The target is a META domain protein from the Terrabacteria group, possibly one domain of a larger protein.

Target sequence: MGRSGKKAVATVAVVAAVSMTATACQAKPAAEIVGKQWQITAIFDDPNLPHGVPDGTQAPTITLGQTTYTFADSCGNGSGSLQWKGEAVEFGAPEQTRSLDCSDQAQTYSERFHKIVAGEFTYKQDNNGLRMREMKDTKPGEDRRGWTATTSGYTEGR

Starting minibinder sequence: QKLIYELEVKMNQDEIADLFIFIYQNFKGKLSPDGYMYFYFKKDGDIYEIEFYYKGKITKKKKKKFKKQMKKIFKYLKKKGLVPKFVKIIQ

Backbone model:
């Protein structure tokens, strides 16, 4: 039907070989992280003090693509680069495309998001939750900066 | 008038992150009928000291709703085996 122009279909044969390496029966549903809109739930720019979304502000959202991400919040929207590295992902610095007037509270949270989003992260996704942990040379079990998100507040495509 | 729940819960960072996800998924970031709930986390070793409090004018209806939301959080913690070591309710 319709959109059968599948460059990805030819890549599917290669993906099928990769799927054999992933046949360790992926422990959770294969909800691809890519192409979904994620709503930020917390920012761990201090590993010991998570910051939830302030009351009266719009949760930042981020959509992850193959080579780019987009984001939006009360203060505007923008994009940046992505590089998937297997169990890790590298986010390029966010580039604001549109700016909107927003409350001081929203501006503070937006700045926090802009600072945390750039860098290299390990990720874990289960169900509708996503966790990004900043990569660094630390001892096992040490808390790391990062952020968390969910898709459960966004039901489009169900 | 304030309504405060203070908890001490042993959690690692993954478990506190999951708690944030649970709160957002079930309350869409709004822990009260008016979208007001404010919480504070402090970590000391393996213990998170958590304060959930209602900020703003509280009515009998809003107080009941907030307590109902807190019961859902406690049920979640119990289900995850994260039983608080200390619970105090102020107001």
């Amino acid at each position: 039907m319709g959109r059968s122009g599948k460059k990805a279909v030819a890549t599917v044969a290669v993906v099928a070989a990769v799927s054999m390496t992933a046949t360790a029966c992926q422990a959770k549903p294969a909800a691809e992280i890519v192409g979904k809109q994620w709503q930020i739930t917390a920012i761990f720019d201090d590993p010991n003090l998570p910051h939830g979304v302030p009351d009266g502000t719009q949760a930042p959202t981020i959509t992850l693509g193959q080579t780019t991400y987009t984001f939006a919040d009360s203060c505007g929207n923008g994009s940046g680069s992505l590089q998937w590295k297997g169990e890790a992902v590298e986010f390029g610095a966010p580039e604001q495309t549109r700016s909107l007037d927003c409350s001081d509270q929203a501006q503070t949270y937006s700045e926090r998001f802009h600072k945390i989003v750039a860098g290299e992260f390990t990720y874990k996704q289960d169900n509708n939750g996503l966790r990004m942990r900043e990569m660094k040379d630390t001892k096992p079990g040490e808390d790391r900066r990062g952020w968390t998100a969910t898709t459960s507040g966004y039901t489009e495509g169900r | 008038q304030k309504l405060i729940y203070e908890l001490e819960v042993k959690m690692n960072q993954d478990e506190i992150a999951d708690l944030f996800i649970f709160i957002y998924q079930n309350f869409k970031g709004k822990l009260s009928p008016d979208g007001y709930m404010y919480f504070y986390f402090k970590k000391d070793g393996d213990i998170y000291e958590i304060e959930f409090y209602y900020k703003g004018k509280i009515t009998k209806k809003k107080k009941k709703k907030f307590k109902k939301q807190m019961k859902k959080i406690f049920k979640y913690l119990k289900k995850k085996g994260l039983v608080p070591k200390f619970v105090k309710i102020i107001q």

Every structure and outcome here is a computer prediction, untested by experiment.

## Step 1

Problem: The parent, meaning the best design so far, receives I16V, Y24F, M37I and F41M. Its Ile16 rests on the target's Phe44, and Tyr24 on Thr41 and Thr150, while Met37 and Phe41 only graze the target. What happens?

Solution: The variant is about as likely to bind, by the model, and the parent stays. Val16 keeps the target's Phe44 and, like Met41, reaches Pro50. Phe24 keeps both threonines and adds Gln39 and Ala59, while Ile37 makes no lasting contact. These conservative swaps probably preserve a similar nonpolar face.

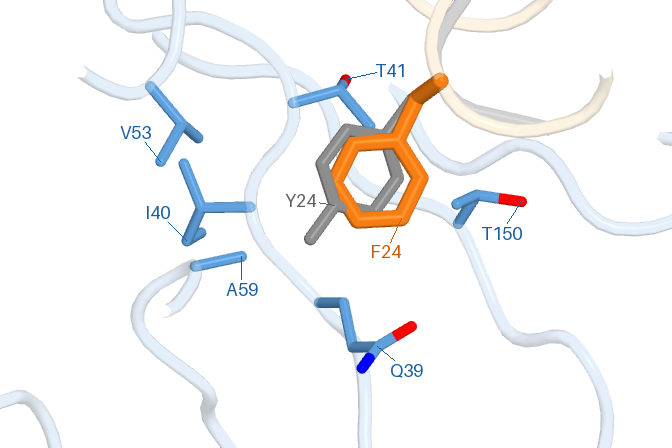
Y24F near the target's Gln39, Thr41, Ala59 and Thr150, with the old side chain gray, the new one orange and target residues blue. Only one of the repeated predictions is pictured each time, with dashes for its possible hydrogen bonds; the description keeps to bonds found in a majority of the models.

## Step 2

Problem: Binder Gln13 touches the target's Phe44, Arg133 and Asp143 and hydrogen-bonds to Arg133 and the backbones of Pro47 and Arg144. Binder Tyr24 lies on Thr41 and Thr150. What do Q13D and Y24L do?

Solution: By the model, the variant is far less likely to bind, and it is dropped. No reliable complex emerges. Aspartate is shorter than glutamine and cannot donate side-chain hydrogen bonds, while leucine lacks a ring; either could matter.

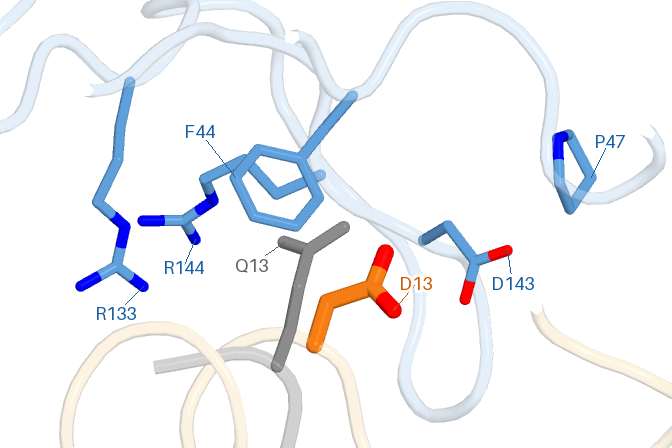
Q13D beside the target's Phe44, Pro47, Arg133, Asp143 and Arg144.

## Step 3

Problem: Binder Gln13 and Asp14 engage the target's Arg133, Asp14 also pairs with Arg131, Phe20 covers Ala42, Pro50 and Gly52, and Tyr24 meets Thr41 and Thr150. How do Q13R, D14E, F20V and Y24K fare?

Solution: The parent stays, as this variant is much less likely to bind, by the model. Its placement is uncertain. Plausibly, the target's arginines repel Arg13, or losing the aromatic rings weakens packing.

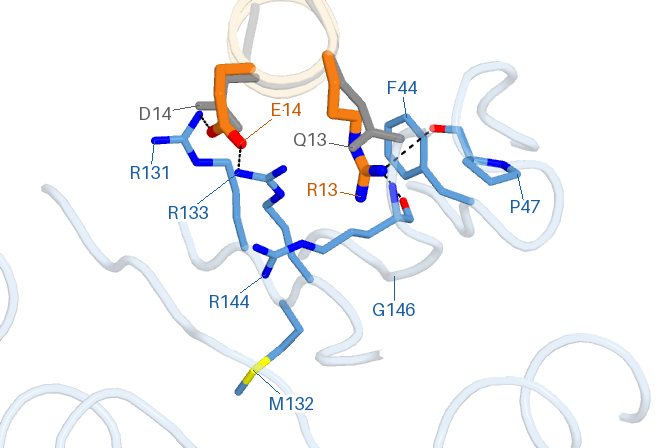
Q13R and D14E near the target's Phe44, Arg131, Arg133 and Arg144.

## Step 4

Problem: Binder Ala17 sits against the target's Phe44 and Arg131, and binder Lys65 has no stable contact. What follows from A17E and K65D?

Solution: The design is far more likely to bind, by the model, and becomes the parent. Glu17 keeps alanine's contacts, adds the target's Thr148 and forms a salt bridge with Arg133. Binder Lys43 gains a backbone hydrogen bond to Asn48, although Gln13 loses Phe44 and Pro47. Glutamate seems to suit this spot, its stem packing while its charge meets arginine. Asp65 makes no steady contact, but its contribution cannot be excluded.

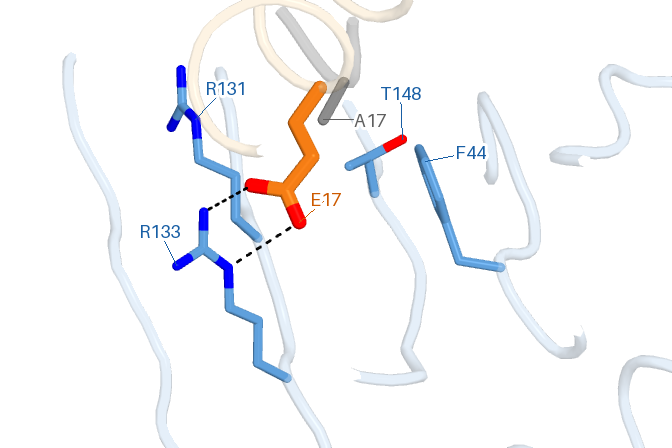
A17E among the target's Phe44, Arg131, Arg133 and Thr148.

## Step 5

Problem: Binder Ile16 leans on the target's Phe44, and binder Lys28 brushes Gly153 and Tyr154. What is the effect of I16A with K28R?

Solution: The pair leaves the design less likely to bind, by the model, and is discarded. Arg28 settles against the target's Tyr154, but Ala16 loses Phe44. Binder Tyr40 and Tyr48 also release Leu49 and Asp143, respectively. Alanine may simply be too short.

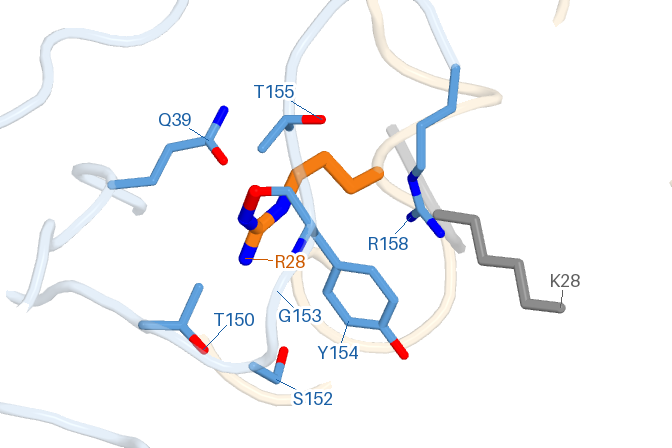
K28R near the target's Gln39, Gly153 and Tyr154.

## Step 6

Problem: Binder Asp14 and Glu17 pair with the target's Arg133, and Lys28 grazes Gly153 and Tyr154. Binder Lys43 bonds to Asn48 through its backbone and pairs with Asp143. What about D14P, E17K, K28L and K43R?

Solution: This combination is far less likely to bind, by the model, and is set aside. It has no dependable pose. Removing two acids and placing lysine beside the target's arginines probably hurts, and proline may disturb the helix.

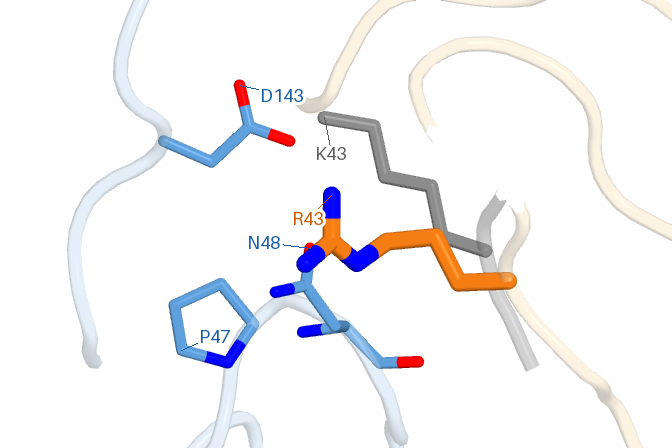
K43R, with the variant laid onto the parent's pose, near the target's Pro47, Asn48 and Asp143.

## Step 7

Problem: Binder Lys43 holds the target's Asn48 and Asp143, whereas binder Lys75 has no lasting partner. How does the design respond to K43R and K75D?

Solution: It is much less likely to bind, by the model, so the parent remains. Neither new residue holds the target, and binder Tyr40 and Tyr48 lose Leu49 and Asp143. Arginine keeps the charge, but its bulkier tip may fit poorly against these loops. An indirect effect of K75D is also possible.

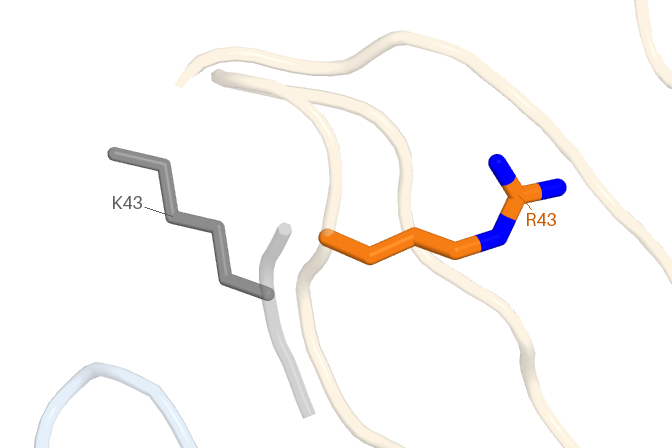
K43R, with the old binder laid onto the new pose and no target residue near enough to draw.

## Step 8

Problem: Binder Glu17 pairs with the target's Arg133. Binder Tyr24 now touches Thr41, Val53 and Tyr154 and hydrogen-bonds to Val53's backbone, Ser32 bonds to Asp55, and Tyr53 has no steady contact. What do E17A, Y24F, S32T and Y53E yield?

Solution: By the model, they yield a design far less likely to bind, which is not kept. Ala17 retains only the target's Phe44. Phe24 packs on Gln39, Thr41, Ala59 and Thr150 without the hydrogen bond, and Thr32 and Glu53 find no partner. The lost polar contacts may explain the drop, consistent with Glu17 helping in step 4.

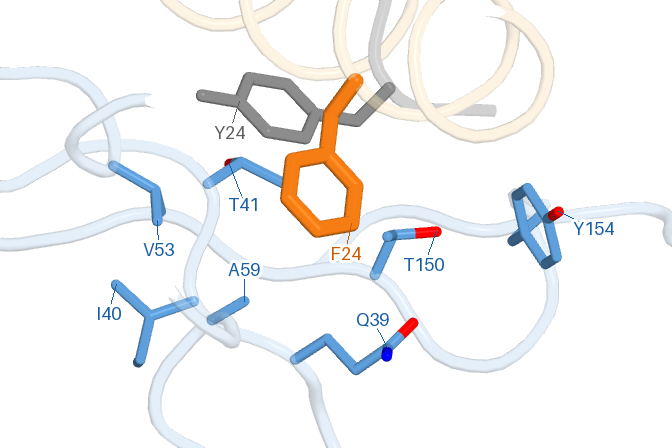
Y24F near the target's Gln39, Thr41, Val53, Thr150 and Tyr154.

## Step 9

Problem: Binder Gln13 bonds to the target's Arg144 backbone, Phe20 covers Ala42, Phe44 and Pro50, Ile21 meets Gly129, Arg131 and Thr148, and Tyr24 bonds to Val53. What comes of Q13D, F20L, I21V and Y24H?

Solution: The result is far less likely to bind, by the model, and the parent stands. The binder cannot be placed with confidence. All four side chains shrink, which probably leaves gaps along the helix's contact face.

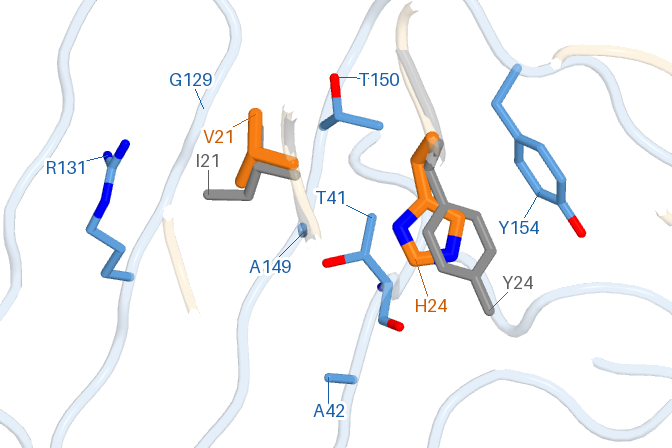
Y24H and I21V, with the variant laid onto the parent's pose, near the target's Thr41, Gly129, Arg131 and Tyr154.

## Step 10

Problem: Binder Ile21 lies against the target's Gly129, Arg131 and Thr148, and binder Gln25 both touches and hydrogen-bonds to Thr150. How do I21N and Q25S compare?

Solution: The variant is much less likely to bind, by the model, and is dropped. Asn21 hydrogen-bonds to the target's Thr41 and the backbone of Ala149, and Ser25 still bonds to Thr150, but the packing at both positions disappears. New hydrogen bonds apparently do not repay that loss, perhaps because polar groups must shed water to form them.

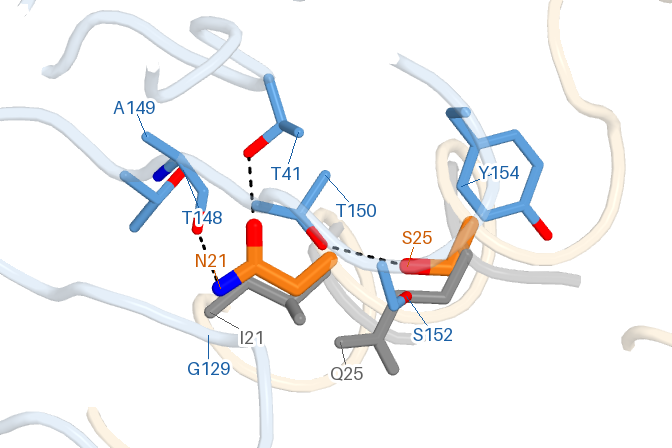
I21N and Q25S near the target's Thr41, Thr148, Ala149 and Thr150.

## Step 11

Problem: Binder Glu17 touches the target's Phe44, Arg131 and Thr148 and pairs with Arg133, while binder Tyr40 rests on Leu49. What do E17D and Y40M bring?

Solution: The parent is retained, since the variant is far less likely to bind, by the model. Asp17 keeps the salt bridge but misses the target's Phe44, as does binder Phe20. Met40 loses Leu49, and binder Asp14 loses Arg133. Charge alone may be insufficient at position 17, though Y40M could share the blame.

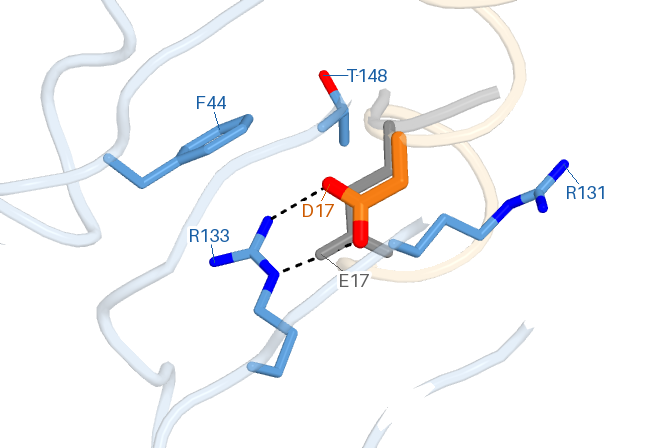
E17D beside the target's Phe44, Arg131, Arg133 and Thr148.

## Step 12

Problem: Binder Ile16 contacts the target's Phe44, Tyr24 bonds to Val53, Tyr40 touches Leu49, and Lys43 holds Asn48 and Asp143. Where do I16Y, Y24S, Y40I and K43F lead?

Solution: They give a design that is less likely to bind, by the model, and goes no further. It docks differently. Tyr16 keeps the target's Phe44 and bonds to Pro47's backbone, but Ser24 and Ile40 only skim the surface and Phe43 has no stable contact. The losses presumably outweigh the gain.

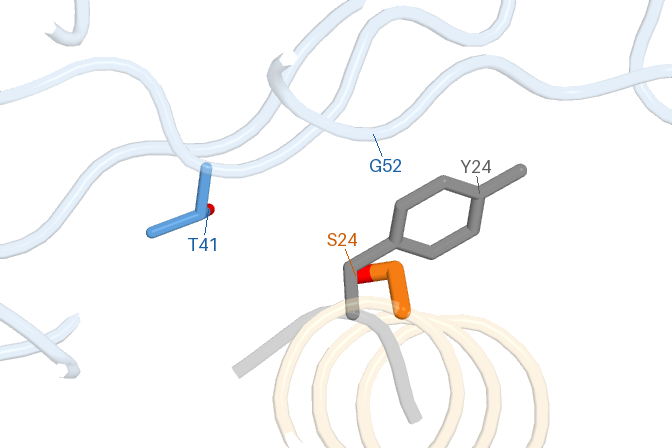
Y24S, with the old binder laid onto the new pose, near the target's Thr41 and Gly52.

## Step 13

Problem: Binder Phe20 and Ile21 cover the target's strands around Ala42 and Thr148, Ser32 bonds to Asp55, and Lys42 brushes Asn48 and Leu49. What happens with F20A, I21V, S32T and K42R?

Solution: By the model, the design is far less likely to bind, so nothing carries forward. No trustworthy pose is found. Trimming two neighboring hydrophobic residues probably hollows out the center of the interface.

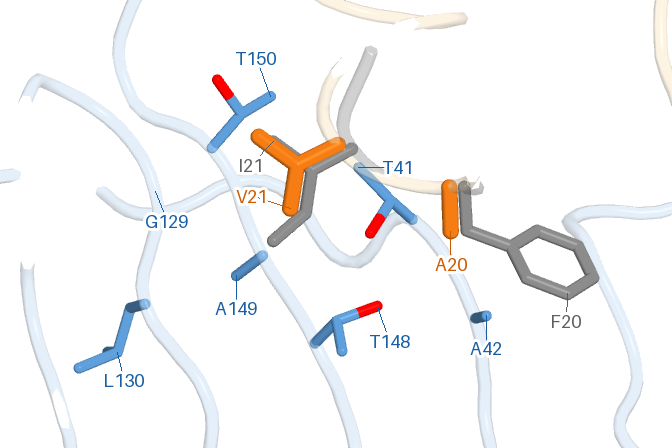
I21V and F20A near the target's Thr41, Ala42, Gly129 and Thr148.

## Step 14

Problem: Binder Glu17 pairs with the target's Arg133, and binder Phe20 sits on Ala42, Phe44 and Pro50. How does E17Y with F20A perform?

Solution: It is much less likely to bind, by the model, and the parent stays. Tyr17 packs against the target's Phe44, Arg131, Arg133 and Thr148 but cannot form a salt bridge, and Ala20 scarcely reaches the surface. The pose shifts, costing binder Tyr24 and Lys43 their hydrogen bonds. A ring at 17 seemingly cannot replace both the charge and the ring at 20.

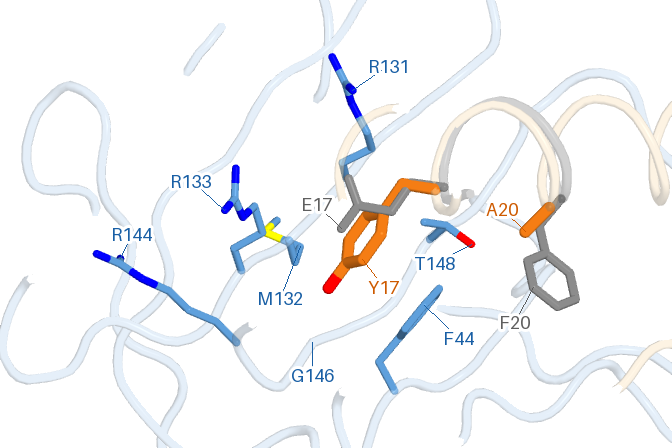
E17Y and F20A near the target's Phe44, Arg131, Arg133 and Thr148.

## Step 15

Problem: Binder Tyr24 touches the target's Thr41 and Tyr154 and bonds to Val53, while binder Gly29 has no steady contact. What do Y24L and G29W do?

Solution: They make the design far less likely to bind, by the model, and are discarded. The predicted complex is unreliable. Leucine lacks tyrosine's ring and hydroxyl, and tryptophan may crowd the target's nearby loop.

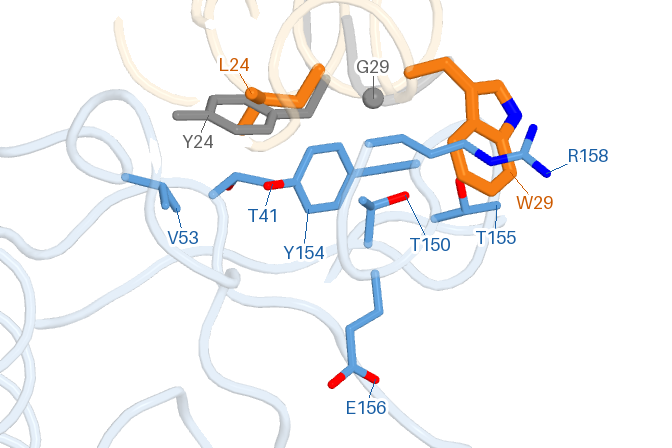
Y24L and G29W, with the variant laid onto the parent's pose, near the target's Thr41, Val53, Tyr154 and Glu156.

## Step 16

Problem: Binder Asp14 and Glu17 both form salt bridges with the target's Arg133, and Glu17 also touches Phe44, Arg131 and Thr148. What results from D14E and E17V?

Solution: The variant is far less likely to bind, by the model, and is not adopted. No convincing pose appears. E17V is the likelier cause, since valine is uncharged and less suited to helices, whereas D14E preserves the charge.

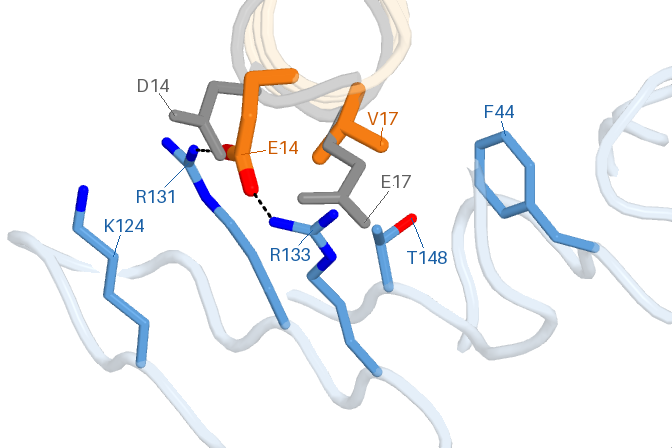
E17V and D14E near the target's Phe44, Lys124, Arg131 and Arg133.

## Step 17

Problem: Binder Asp14 pairs with the target's Arg133, Lys28 grazes Gly153 and Tyr154, Gly29 has no lasting contact, and Phe41 brushes Leu49. How do D14E, K28R, G29S and F41V fare?

Solution: The design is far more likely to bind, by the model, and replaces the parent. In a shifted pose, Glu14 pairs with the target's Lys124, Arg28 hydrogen-bonds to Gln39 and rests on Tyr154, Ser29 bonds to Glu156, and Val41 packs on Pro50. Binder Gln13 gives up Arg133, and Tyr40 gives up Leu49. The helix now seems secured at both ends, though no single change can take the credit.

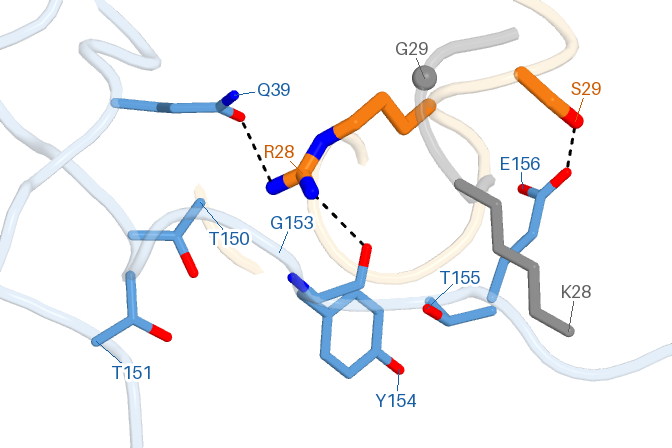
K28R and G29S near the target's Gln39, Tyr154 and Glu156.

## What the target wants

The best design comes from step 17 and carries D14E, A17E, K28R, G29S, F41V and K65D. By the model, it is far more likely to bind than the starting design, and its interface is confidently predicted.

Final sequence: QKLIYELEVKMNQEEIEDLFIFIYQNFRSKLSPDGYMYFYVKKDGDIYEIEFYYKGKITKKKKKDFKKQMKKIFKYLKKKGLVPKFVKIIQ

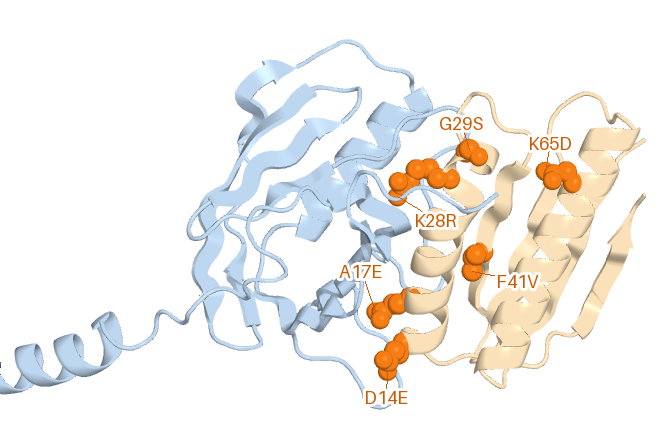
The final complex, with the target pale blue, the binder pale orange and side chains that differ from the start as orange spheres.

The predictions favor a first helix with an acidic beginning and a bulky hydrophobic middle. Binder Glu14, Glu17 and Asp18 meet the target's Lys124, Arg133 and Arg131, respectively, and glutamate at 17 also reaches Phe44. Binder Ile16, Phe20 and Ile21 supply nonpolar packing around the target's Phe44, Ala42 and Thr148. Position 24 favors an aromatic ring, with tyrosine also bonding to the target's Val53 backbone.

Around this core, the predictions favor hydrogen-bonding side chains: binder Gln13 for the target's Arg144 backbone, Gln25 for Thr150, Arg28 for Gln39 and Ser29 for Glu156. On the binder's strands, Tyr38, Val41, Lys43 and Tyr48 hold the target's loops at Val53, Pro50, Asn48 and Asp143.

The predictions disfavor positive charge at binder positions 13 and 17, smaller side chains at 20, 21 and 24, and replacing Glu17 or Lys43, even with a like charge. Every step combines changes, so these preferences are inferences from patterns across variants.